# Reading a nanobody interface on a DUF1934 protein

The target is a DUF1934 domain-containing protein from Veillonellaceae, possibly one domain of it: MLKPVVVKIHSIQQDEIGKKTEFELVSTGTAHVQGDTQYIRYDERMMSEMDGVNTLVKVFPDQSISLVRTGKIHQHHDFRKGQEEDSIYALEDGDFQLHTKVYECQVDMQDGIGTIHLEYNLSLEGMFYNYTKLTITVQEDRA

The starting binder is a nanobody (VHH): EVQLVESGGGVVQPGGSLRLSCVASRIPYSFGLIAWYRQTPGNQRDWLATIGASGVSKYADSVKGRFTVSRDNAKNTVYLQMNSLRPEDTALYYCRDIINGYWGQGTLVTVSS

A model of the two together, with the target as the first chain:
């Protein structure tokens, strides 16, 4: 059963030259549970007219999550505390498999409602470094 | 809205030069890992060059020595300097934010006599 939700996203990022960027997004979406997996879907319309980006957050019982964005962009990130792995962010001549290191993946989610806190680093040796703190808050949309 | 905007395309003779620009429209959105691509009709987009916030850059073999990517962080702008242009460089040129996956709309470069 799809539950209407409000999704609040807060992101703080710091790059290899120390520049910080911070943004917040508030969007509406849906949440549901299938088996032991929680699914939250929303689109990113609050800051753009018709951006066409849809986000799916999967929350697994082992305190890991998967974040999939489709539409105008295409991303797939898996997060588990302490995990290190290469991620595919761009599909070109194979040169841009970015390395991910996850420092925090705190999941306080029940029935598709709650809070996720992530701290992770994305890097490409010698070229790119980005540290991110990401908080996702999902509340029922009881309007 | 988050938007990458390319500019600087046009018509140039073989052997000529053009400088393309890529500007991020949202102020907190700065240079992450920005890449240039090009596309001809009916083909996939080809990667050309990538640049990080510090200015470290990488190039496809097909353009190494002719194209230079650079950036001006104060203007949130990435440039592609294209020299010694050939008719084969005729394409729609795009910039892309690799980390967030956004594409610009493209700017047309035509190299013809």
């Amino acid at each position: 059963m799809l539950k209407p939700v409000v999704v609040k996203i807060h992101s703080i990022q710091q790059d290899e030259i120390g520049k910080k960027t911070e943004f917040e997004l508030v969007s509406t979406g849906t949440a549901h549970v299938q088996g032991d997996t929680q699914y939250i879907r929303y689109d990113e319309r609050m800051m753009s007219e018709m951006d066409g980006v849809n986000t799916l957050v999967k929350v697994f019982p082992d305190q890991s999550i998967s974040l999939v964005r489709t539409g105008k962009i295409h991303q797939h990130h898996d997060f588990r505390k302490g995990q290190e792995e290469d991620s595919i962010y761009a599909l070109e001549d194979g040169d841009f498999q970015l390395h991910t290191k996850v420092y925090e993946c705190q999941v306080d989610m029940q029935d598709g409602i709650g809070t996720i806190h992530l701290e992770y680093n994305l890097s490409l040796e010698g070229m790119f470094y980005n540290y991110t703190k990401l908080t996702i808050t999902v509340q029922e949309d009881r309007a | 809205e988050v938007q990458l905007v390319e500019s600087g395309g046009g018509v140039v003779q073989p052997g000529g030069s053009l400088r393309l620009s890529c500007v991020a429209s949202r102020i907190p959105y700065s240079f992450g890992l920005i890449a240039w691509y090009r596309q001809t009709p009916g083909n996939q987009r080809d990667w050309l060059a990538t640049i990080g916030a510090s200015g470290v850059s990488k190039y496809a073999d097909s353009v190494k020595g002719r194209f230079t990517v650079s950036r001006d962080n104060a203007k949130n702008t990435v440039y592609l300097q294209m020299n010694s242009l050939r008719p084969e460089d005729t394409a729609l040129y795009y910039c892309r934010d690799i980390i967030n996956g956004y594409w610009g709309q493209g700017t047309l470069v035509t190299v013809s006599s």

The site spans several target strands and neighboring loops, mixing hydrophobic side chains with polar and charged ones. The nanobody meets it mainly through its loops CDR1, CDR2 and CDR3. Numbering is sequential along each chain and follows no antibody scheme.

All structures and effects here come from comparing computed models, and none is measured. Each variant is made from, and compared with, the working design, meaning the best so far.

## CDR3 and the edge of CDR1

Q: What happens when binder Ile99 to Val and Gly101 to Asn are made together in CDR3?

A: Predicted binding is improved, and both mutations enter the working design. The pose shifts: position 99 trades a backbone hydrogen bond to target Gln75 for one to Tyr89. Where glycine made little contact, Asn101 rests against target Leu91 and hydrogen-bonds to Lys72 and Glu92. Binder Arg96 gains a salt bridge with target Asp93, and binder Trp103 a hydrogen bond to Glu92, though some packing against Phe96 and Met127 is lost. The new polar network may explain the gain, but neither mutation can be credited alone.

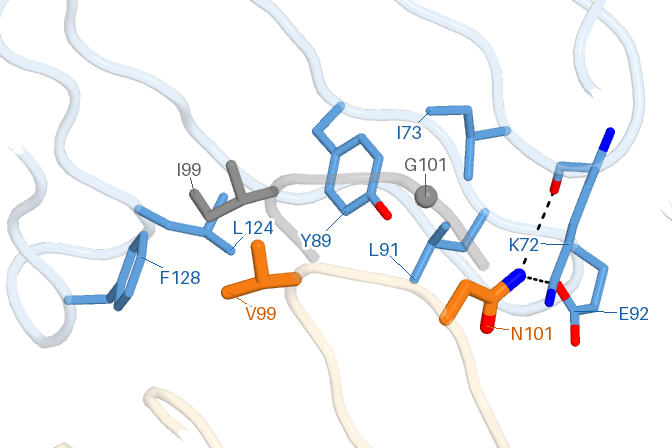
Ile99 to Val and Gly101 to Asn near target Tyr89, Leu91 and Glu92, with old side chains gray, new ones orange and target residues blue. Only one of the repeated predictions is pictured each time, with dashes for its possible hydrogen bonds; the discussion ignores those that don't recur across predictions.

Q: How does binder Pro28 to Leu fare in CDR1?

A: Predicted binding is essentially unchanged, so proline stays. Proline only grazes target Thr21 and Phe23, whereas leucine reaches Met47. That hydrophobic contact may be too peripheral to matter.

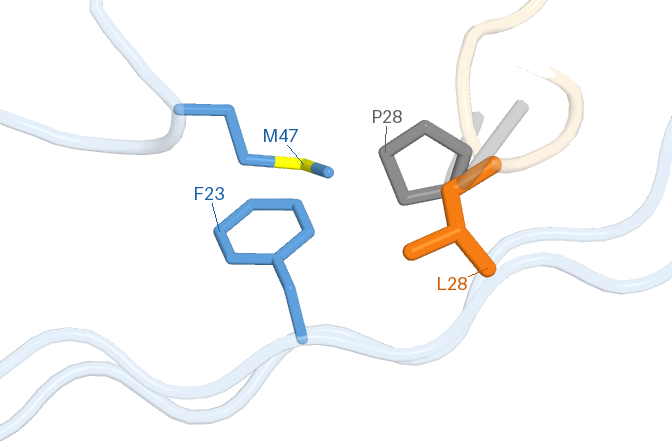
Pro28 to Leu beside target Phe23 and Met47.

## The surface around target Met127

Q: What does reversing a CDR2 charge, binder Lys58 to Glu, do?

A: It is predicted to boost binding and is carried forward. Both side chains lie against target Met127, so the local contact does not explain the gain. Elsewhere, binder Ser30 gains backbone hydrogen bonds to target Gln13 and Tyr129, and binder Leu33 moves from Phe128 to Tyr129. Binder Val99 also leaves Phe128, and Ile98 loses a backbone bond to target Tyr89. The benefit may come from this reseating.

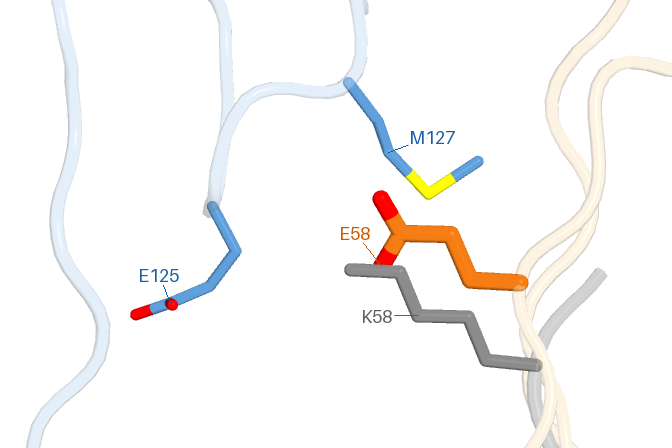
Lys58 to Glu near target Glu125 and Met127.

Q: And binder Val56 to Lys, in the same loop?

A: Predicted affinity is far lower, and valine is kept. Valine only brushes target Met127, and with lysine the complex cannot be modelled reliably. A long, charged side chain may be unwelcome beside this hydrophobic residue.

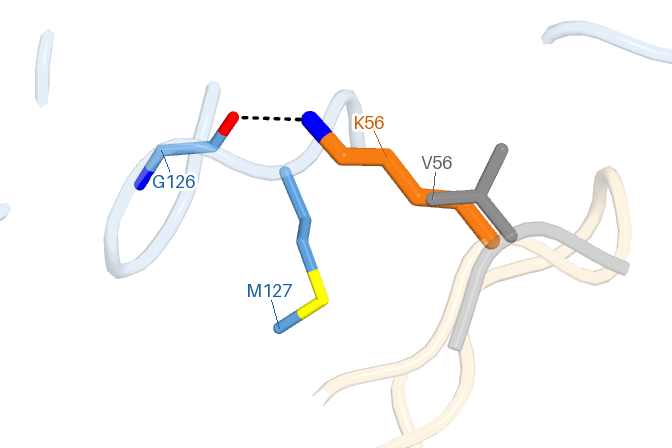
Val56 to Lys near target Gly126 and Met127.

Q: What follows from pairing binder Gly32 to Phe in CDR1 with Ile98 to Thr in CDR3?

A: The pair is strongly disfavored by the calculation, which finds no dependable binding arrangement. In the working design, Gly32 lies just at the edge of target Tyr129, and Ile98 nestles against Phe96 and Leu124. Phenylalanine could crowd the first spot and threonine could weaken hydrophobic packing at the second, but their effects cannot be separated.

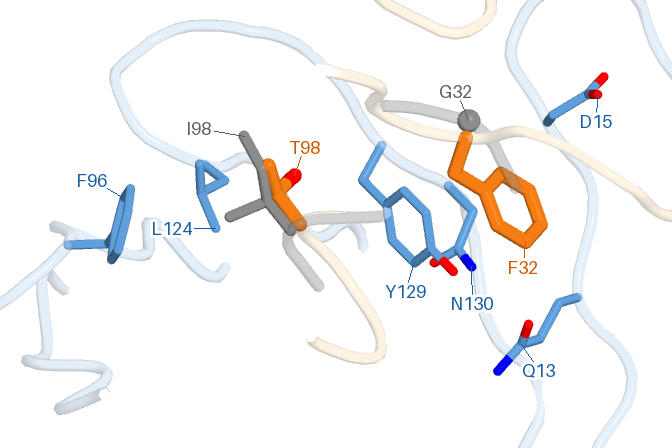
Gly32 to Phe and Ile98 to Thr, laid onto the earlier pose, near target Phe96, Leu124 and Tyr129.

Q: What is the effect of binder Leu33 to Tyr in CDR1?

A: It is computed to be highly unfavorable. Tyrosine touches the same target residues as leucine: Leu124, Met127 and Tyr129. However, binder Thr50 loses contact with Met127 as Val56 gains it, and binder Glu1 comes near the like-charged target Glu49. The larger ring may fit this patch poorly and nudge the nanobody out of place.

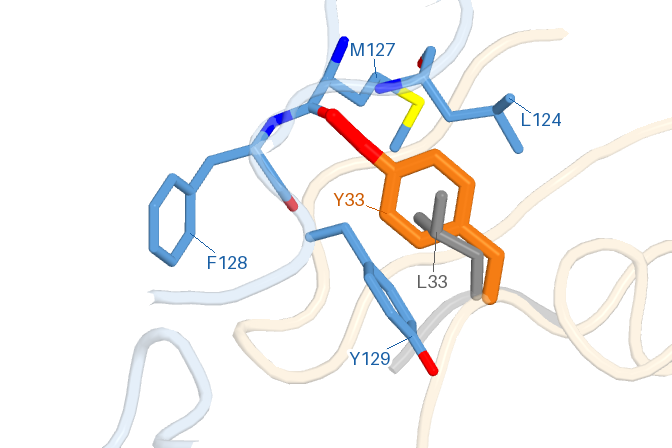
Leu33 to Tyr among target Leu124, Met127 and Tyr129.

## Near target Glu16 and Glu92

Q: How do binder Ser54 to Asn in CDR2 and Asn101 to Trp in CDR3 fare together?

A: They are predicted to diminish binding sharply, leaving no trustworthy pose. Ser54 normally hydrogen-bonds to target Glu16, while Asn101 bonds to Glu92 and leans on Leu91. Both replacements can still donate hydrogen bonds, but they are larger and may not fit. Either could be responsible.

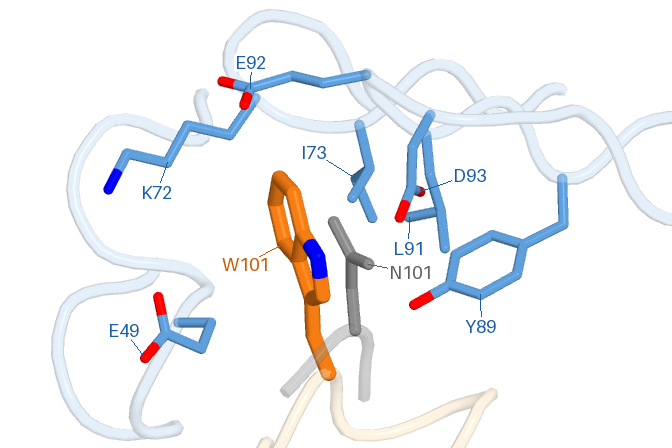
Asn101 to Trp near target Tyr89, Leu91, Glu92 and Asp93.

Q: What about binder Asn101 to Asp on its own?

A: Predicted binding is greatly reduced, and the model cannot place the nanobody with confidence. Aspartate has nearly the shape of asparagine, but replaces its hydrogen-donating amide with a negative charge. That probably turns the bond with target Glu92 into repulsion.

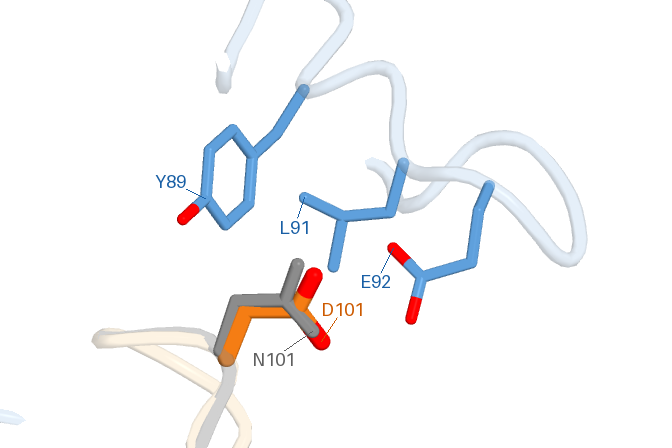
Asn101 to Asp, laid onto the earlier pose, near target Tyr89, Leu91 and Glu92.

## CDR1 along the target strands

Q: What comes of binder Pro28 to Val with Tyr29 to Asn?

A: Predicted affinity is much lower. Val28, like proline, makes little contact. Tyr29 lies against target Phe23 and Met46, whereas asparagine merely skims Gln13 and Thr21. Binder Ser30 gains a hydrogen bond to target Asp15 but loses its backbone bonds to Gln13 and Tyr129, and binder Asn76 loses its bond to Lys19. The loop seems to lose its seating.

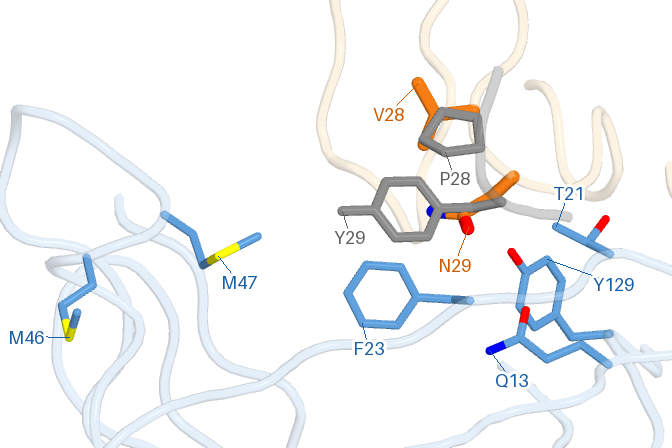
Pro28 to Val and Tyr29 to Asn near target Thr21, Phe23 and Met46.

Q: How does the calculation treat binder Gly32 to Asp?

A: It strongly disfavors the mutation and yields no reliable complex. Glycine makes only slight contact with target Tyr129, so little packing is at stake. As with the phenylalanine variant, there may be no room for the side chain, or the loop may need glycine's backbone flexibility.

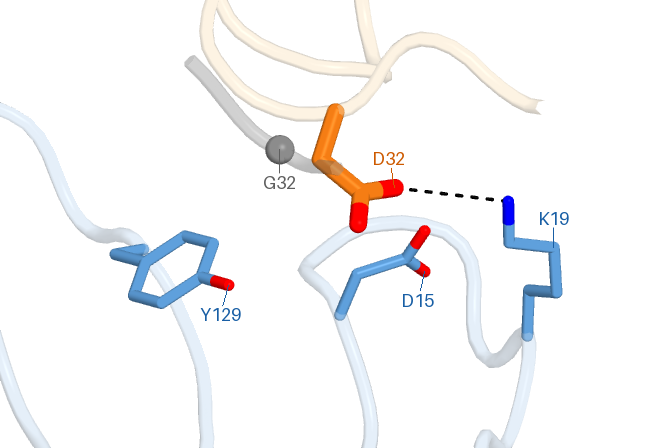
Gly32 to Asp near target Asp15, Lys19 and Tyr129.

Q: What does binder Tyr29 to Asn do with Pro28 left in place?

A: Predicted binding is reduced, though less than for the pair. Asparagine finds target Lys19 and Thr21, with a backbone hydrogen bond to Lys19, but gives up Phe23 and Met46. Binder Ser30 again loses both backbone bonds. This suggests that the aromatic ring anchors CDR1, and that Val28 adds to the harm in the paired variant.

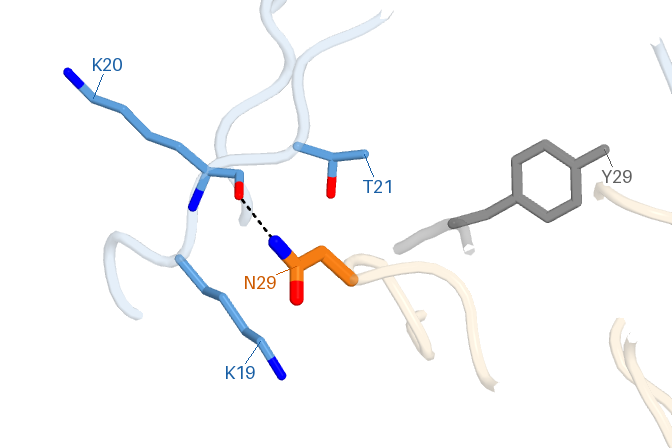
Tyr29 to Asn near target Lys19, Lys20 and Thr21, with the old binder laid onto the new pose.

## The acidic rim and the hydrophobic center

Q: What results from binder Ser54 to Phe in CDR2 with Arg96 to Ser in CDR3?

A: The combination is computed to be very unfavorable, and its pose is uncertain. Phenylalanine cannot reproduce serine's hydrogen bond to target Glu16, and serine cannot replace arginine's salt bridges with target Glu92 and Asp93. Either loss could account for the result.

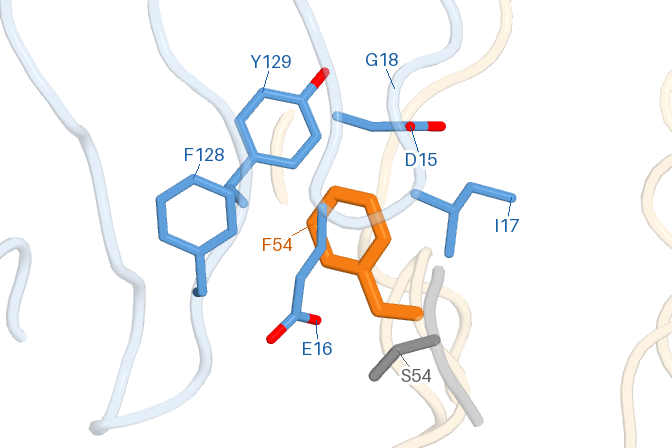
Ser54 to Phe, laid onto the earlier pose, near target Asp15, Glu16 and Ile17.

Q: How does binder Tyr102 to Glu affect CDR3?

A: It is predicted to diminish binding. Tyrosine lightly touches target Met47, and glutamate lightly touches Glu49. Such sparse contacts explain little, although bringing two acidic side chains together may carry a cost.

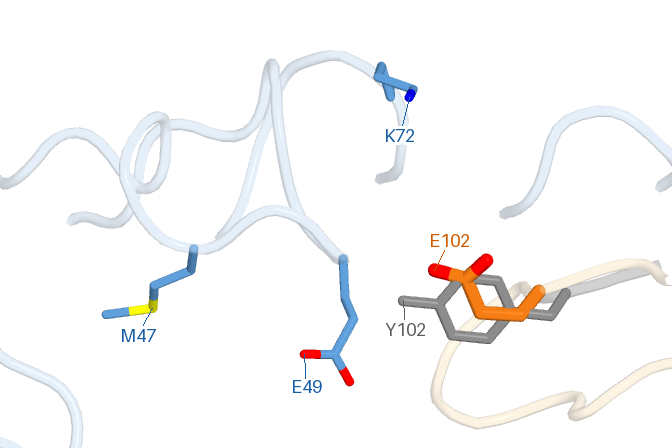
Tyr102 to Glu near target Met47, Glu49 and Lys72.

Q: What happens with binder Gly52 to Phe in CDR2?

A: Predicted affinity falls steeply. The ring does settle against target Met127, which glycine hardly reaches, and some contacts form elsewhere. But binder Leu33 loses Leu124 and Met127, and binder Ser30 loses its backbone bond to Tyr129. The added bulk appears to displace more valuable contacts.

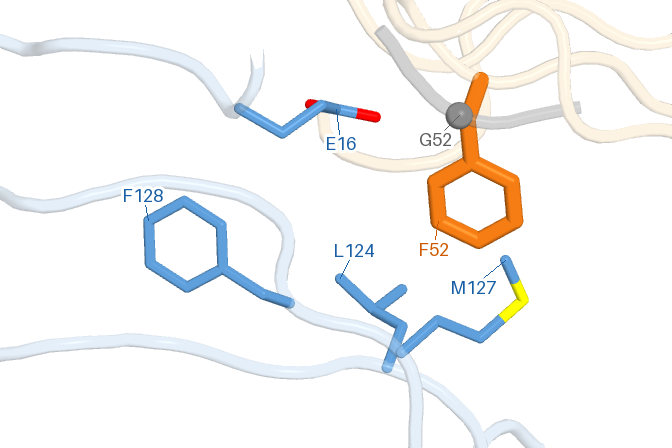
Gly52 to Phe near target Leu124, Met127 and Phe128.

Q: And binder Leu33 to Lys in CDR1, together with Ile51 to Pro in CDR2?

A: Predicted binding is severely reduced, with no credible pose. Lysine would put a charge where leucine meets target Leu124, Met127 and Tyr129. Ile51 has little contact with Met127, but proline could distort the binder's backbone there. The blame cannot be assigned to one mutation.

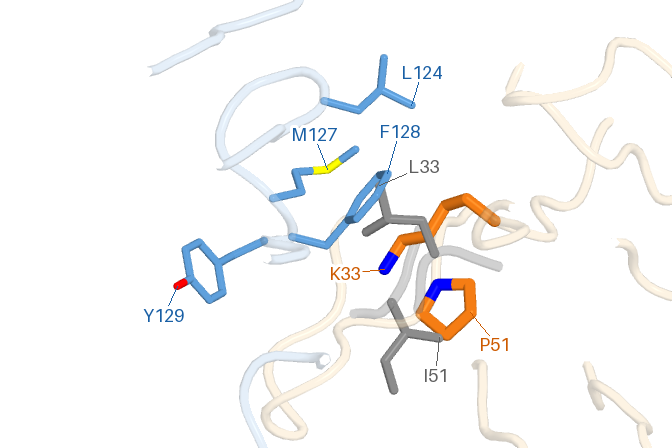
Leu33 to Lys and Ile51 to Pro near target Leu124, Met127 and Tyr129.

Q: What is the outcome of binder Val99 to Trp in CDR3?

A: The calculation disfavors it. Tryptophan keeps the backbone bond to target Tyr89 and the contact with Tyr129, and adds packing against Tyr89, Leu98 and Leu122. Yet binder Ser30 loses its backbone bonds to Gln13 and Tyr129, so the extra packing may come at the expense of CDR1.

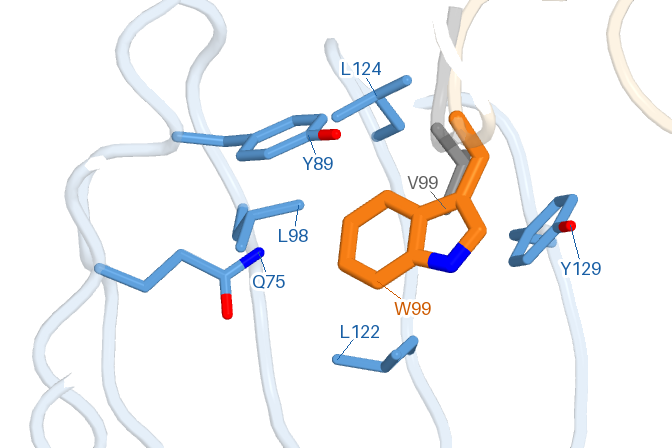
Val99 to Trp among target Tyr89, Leu98, Leu122 and Tyr129.

Q: How does binder Ser54 to Tyr fare alone in CDR2?

A: It is predicted to diminish binding greatly, and no convincing complex emerges. Tyrosine retains a hydroxyl, but holds it much farther from the backbone than serine does. The contact with target Glu16 probably needs a short side chain, which also fits the asparagine and phenylalanine variants.

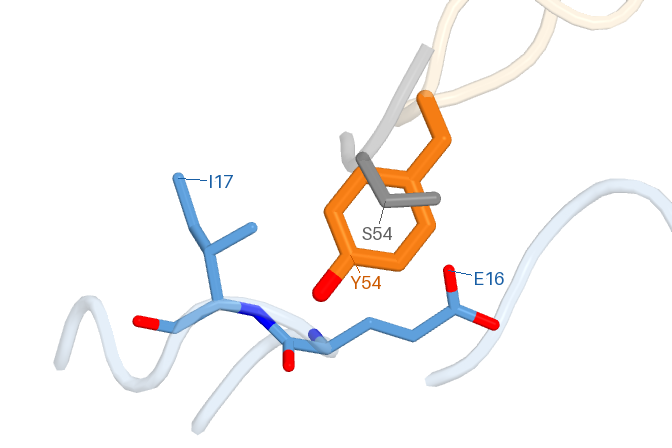
Ser54 to Tyr beside target Glu16 and Ile17.

Q: What does binder Leu33 to Ile do in CDR1?

A: Predicted affinity is higher, and the mutation joins the working design. Isoleucine contacts the same target Leu124, Met127 and Tyr129, while binder Ser30 gains hydrogen bonds to target Gln13 and Asn130. Branching closer to the backbone may seat the loop better without adding volume.

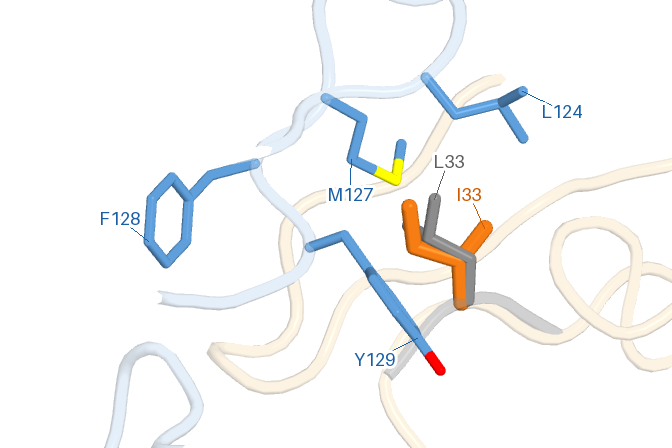
Leu33 to Ile among target Leu124, Met127 and Tyr129.

## The whole interface

The best design overall carries Leu33 to Ile, Lys58 to Glu, Ile99 to Val and Gly101 to Asn. Its interface is modelled with confidence, and its predicted binding is far better than that of the starting nanobody.

Its sequence is: EVQLVESGGGVVQPGGSLRLSCVASRIPYSFGIIAWYRQTPGNQRDWLATIGASGVSEYADSVKGRFTVSRDNAKNTVYLQMNSLRPEDTALYYCRDIVNNYWGQGTLVTVSS

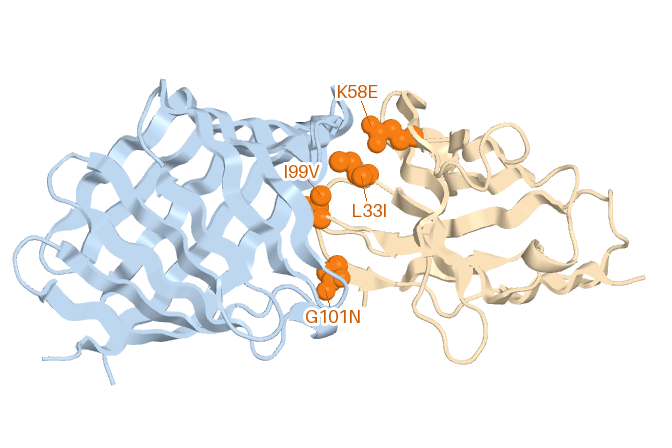
The final complex, with the target pale blue, the binder pale orange and side chains that differ from the start as orange spheres.

What does this target want? The predictions favor compact hydrophobic side chains on the patch formed by target Phe96, Leu124, Met127 and Tyr129, supplied by binder Ile33, Ile98 and Val99. They favor an aromatic residue at binder position 29 against target Phe23 and Met46, and Glu over Lys at position 58.

Around that center, the favored design answers acidic residues with hydrogen-bond donors and a positive charge: binder Ser54 meets target Glu16, Asn101 and Trp103 meet Glu92, and Arg96 meets Asp93. Binder Ser30 ties CDR1 to target Gln13, Tyr129 and Asn130, and several disfavored variants loosen that tie.

The predictions argue for keeping glycine at binder positions 32 and 52, and for avoiding large rings at 33, 54 and 99, lysine at 56, and negative charge at 101 and 102.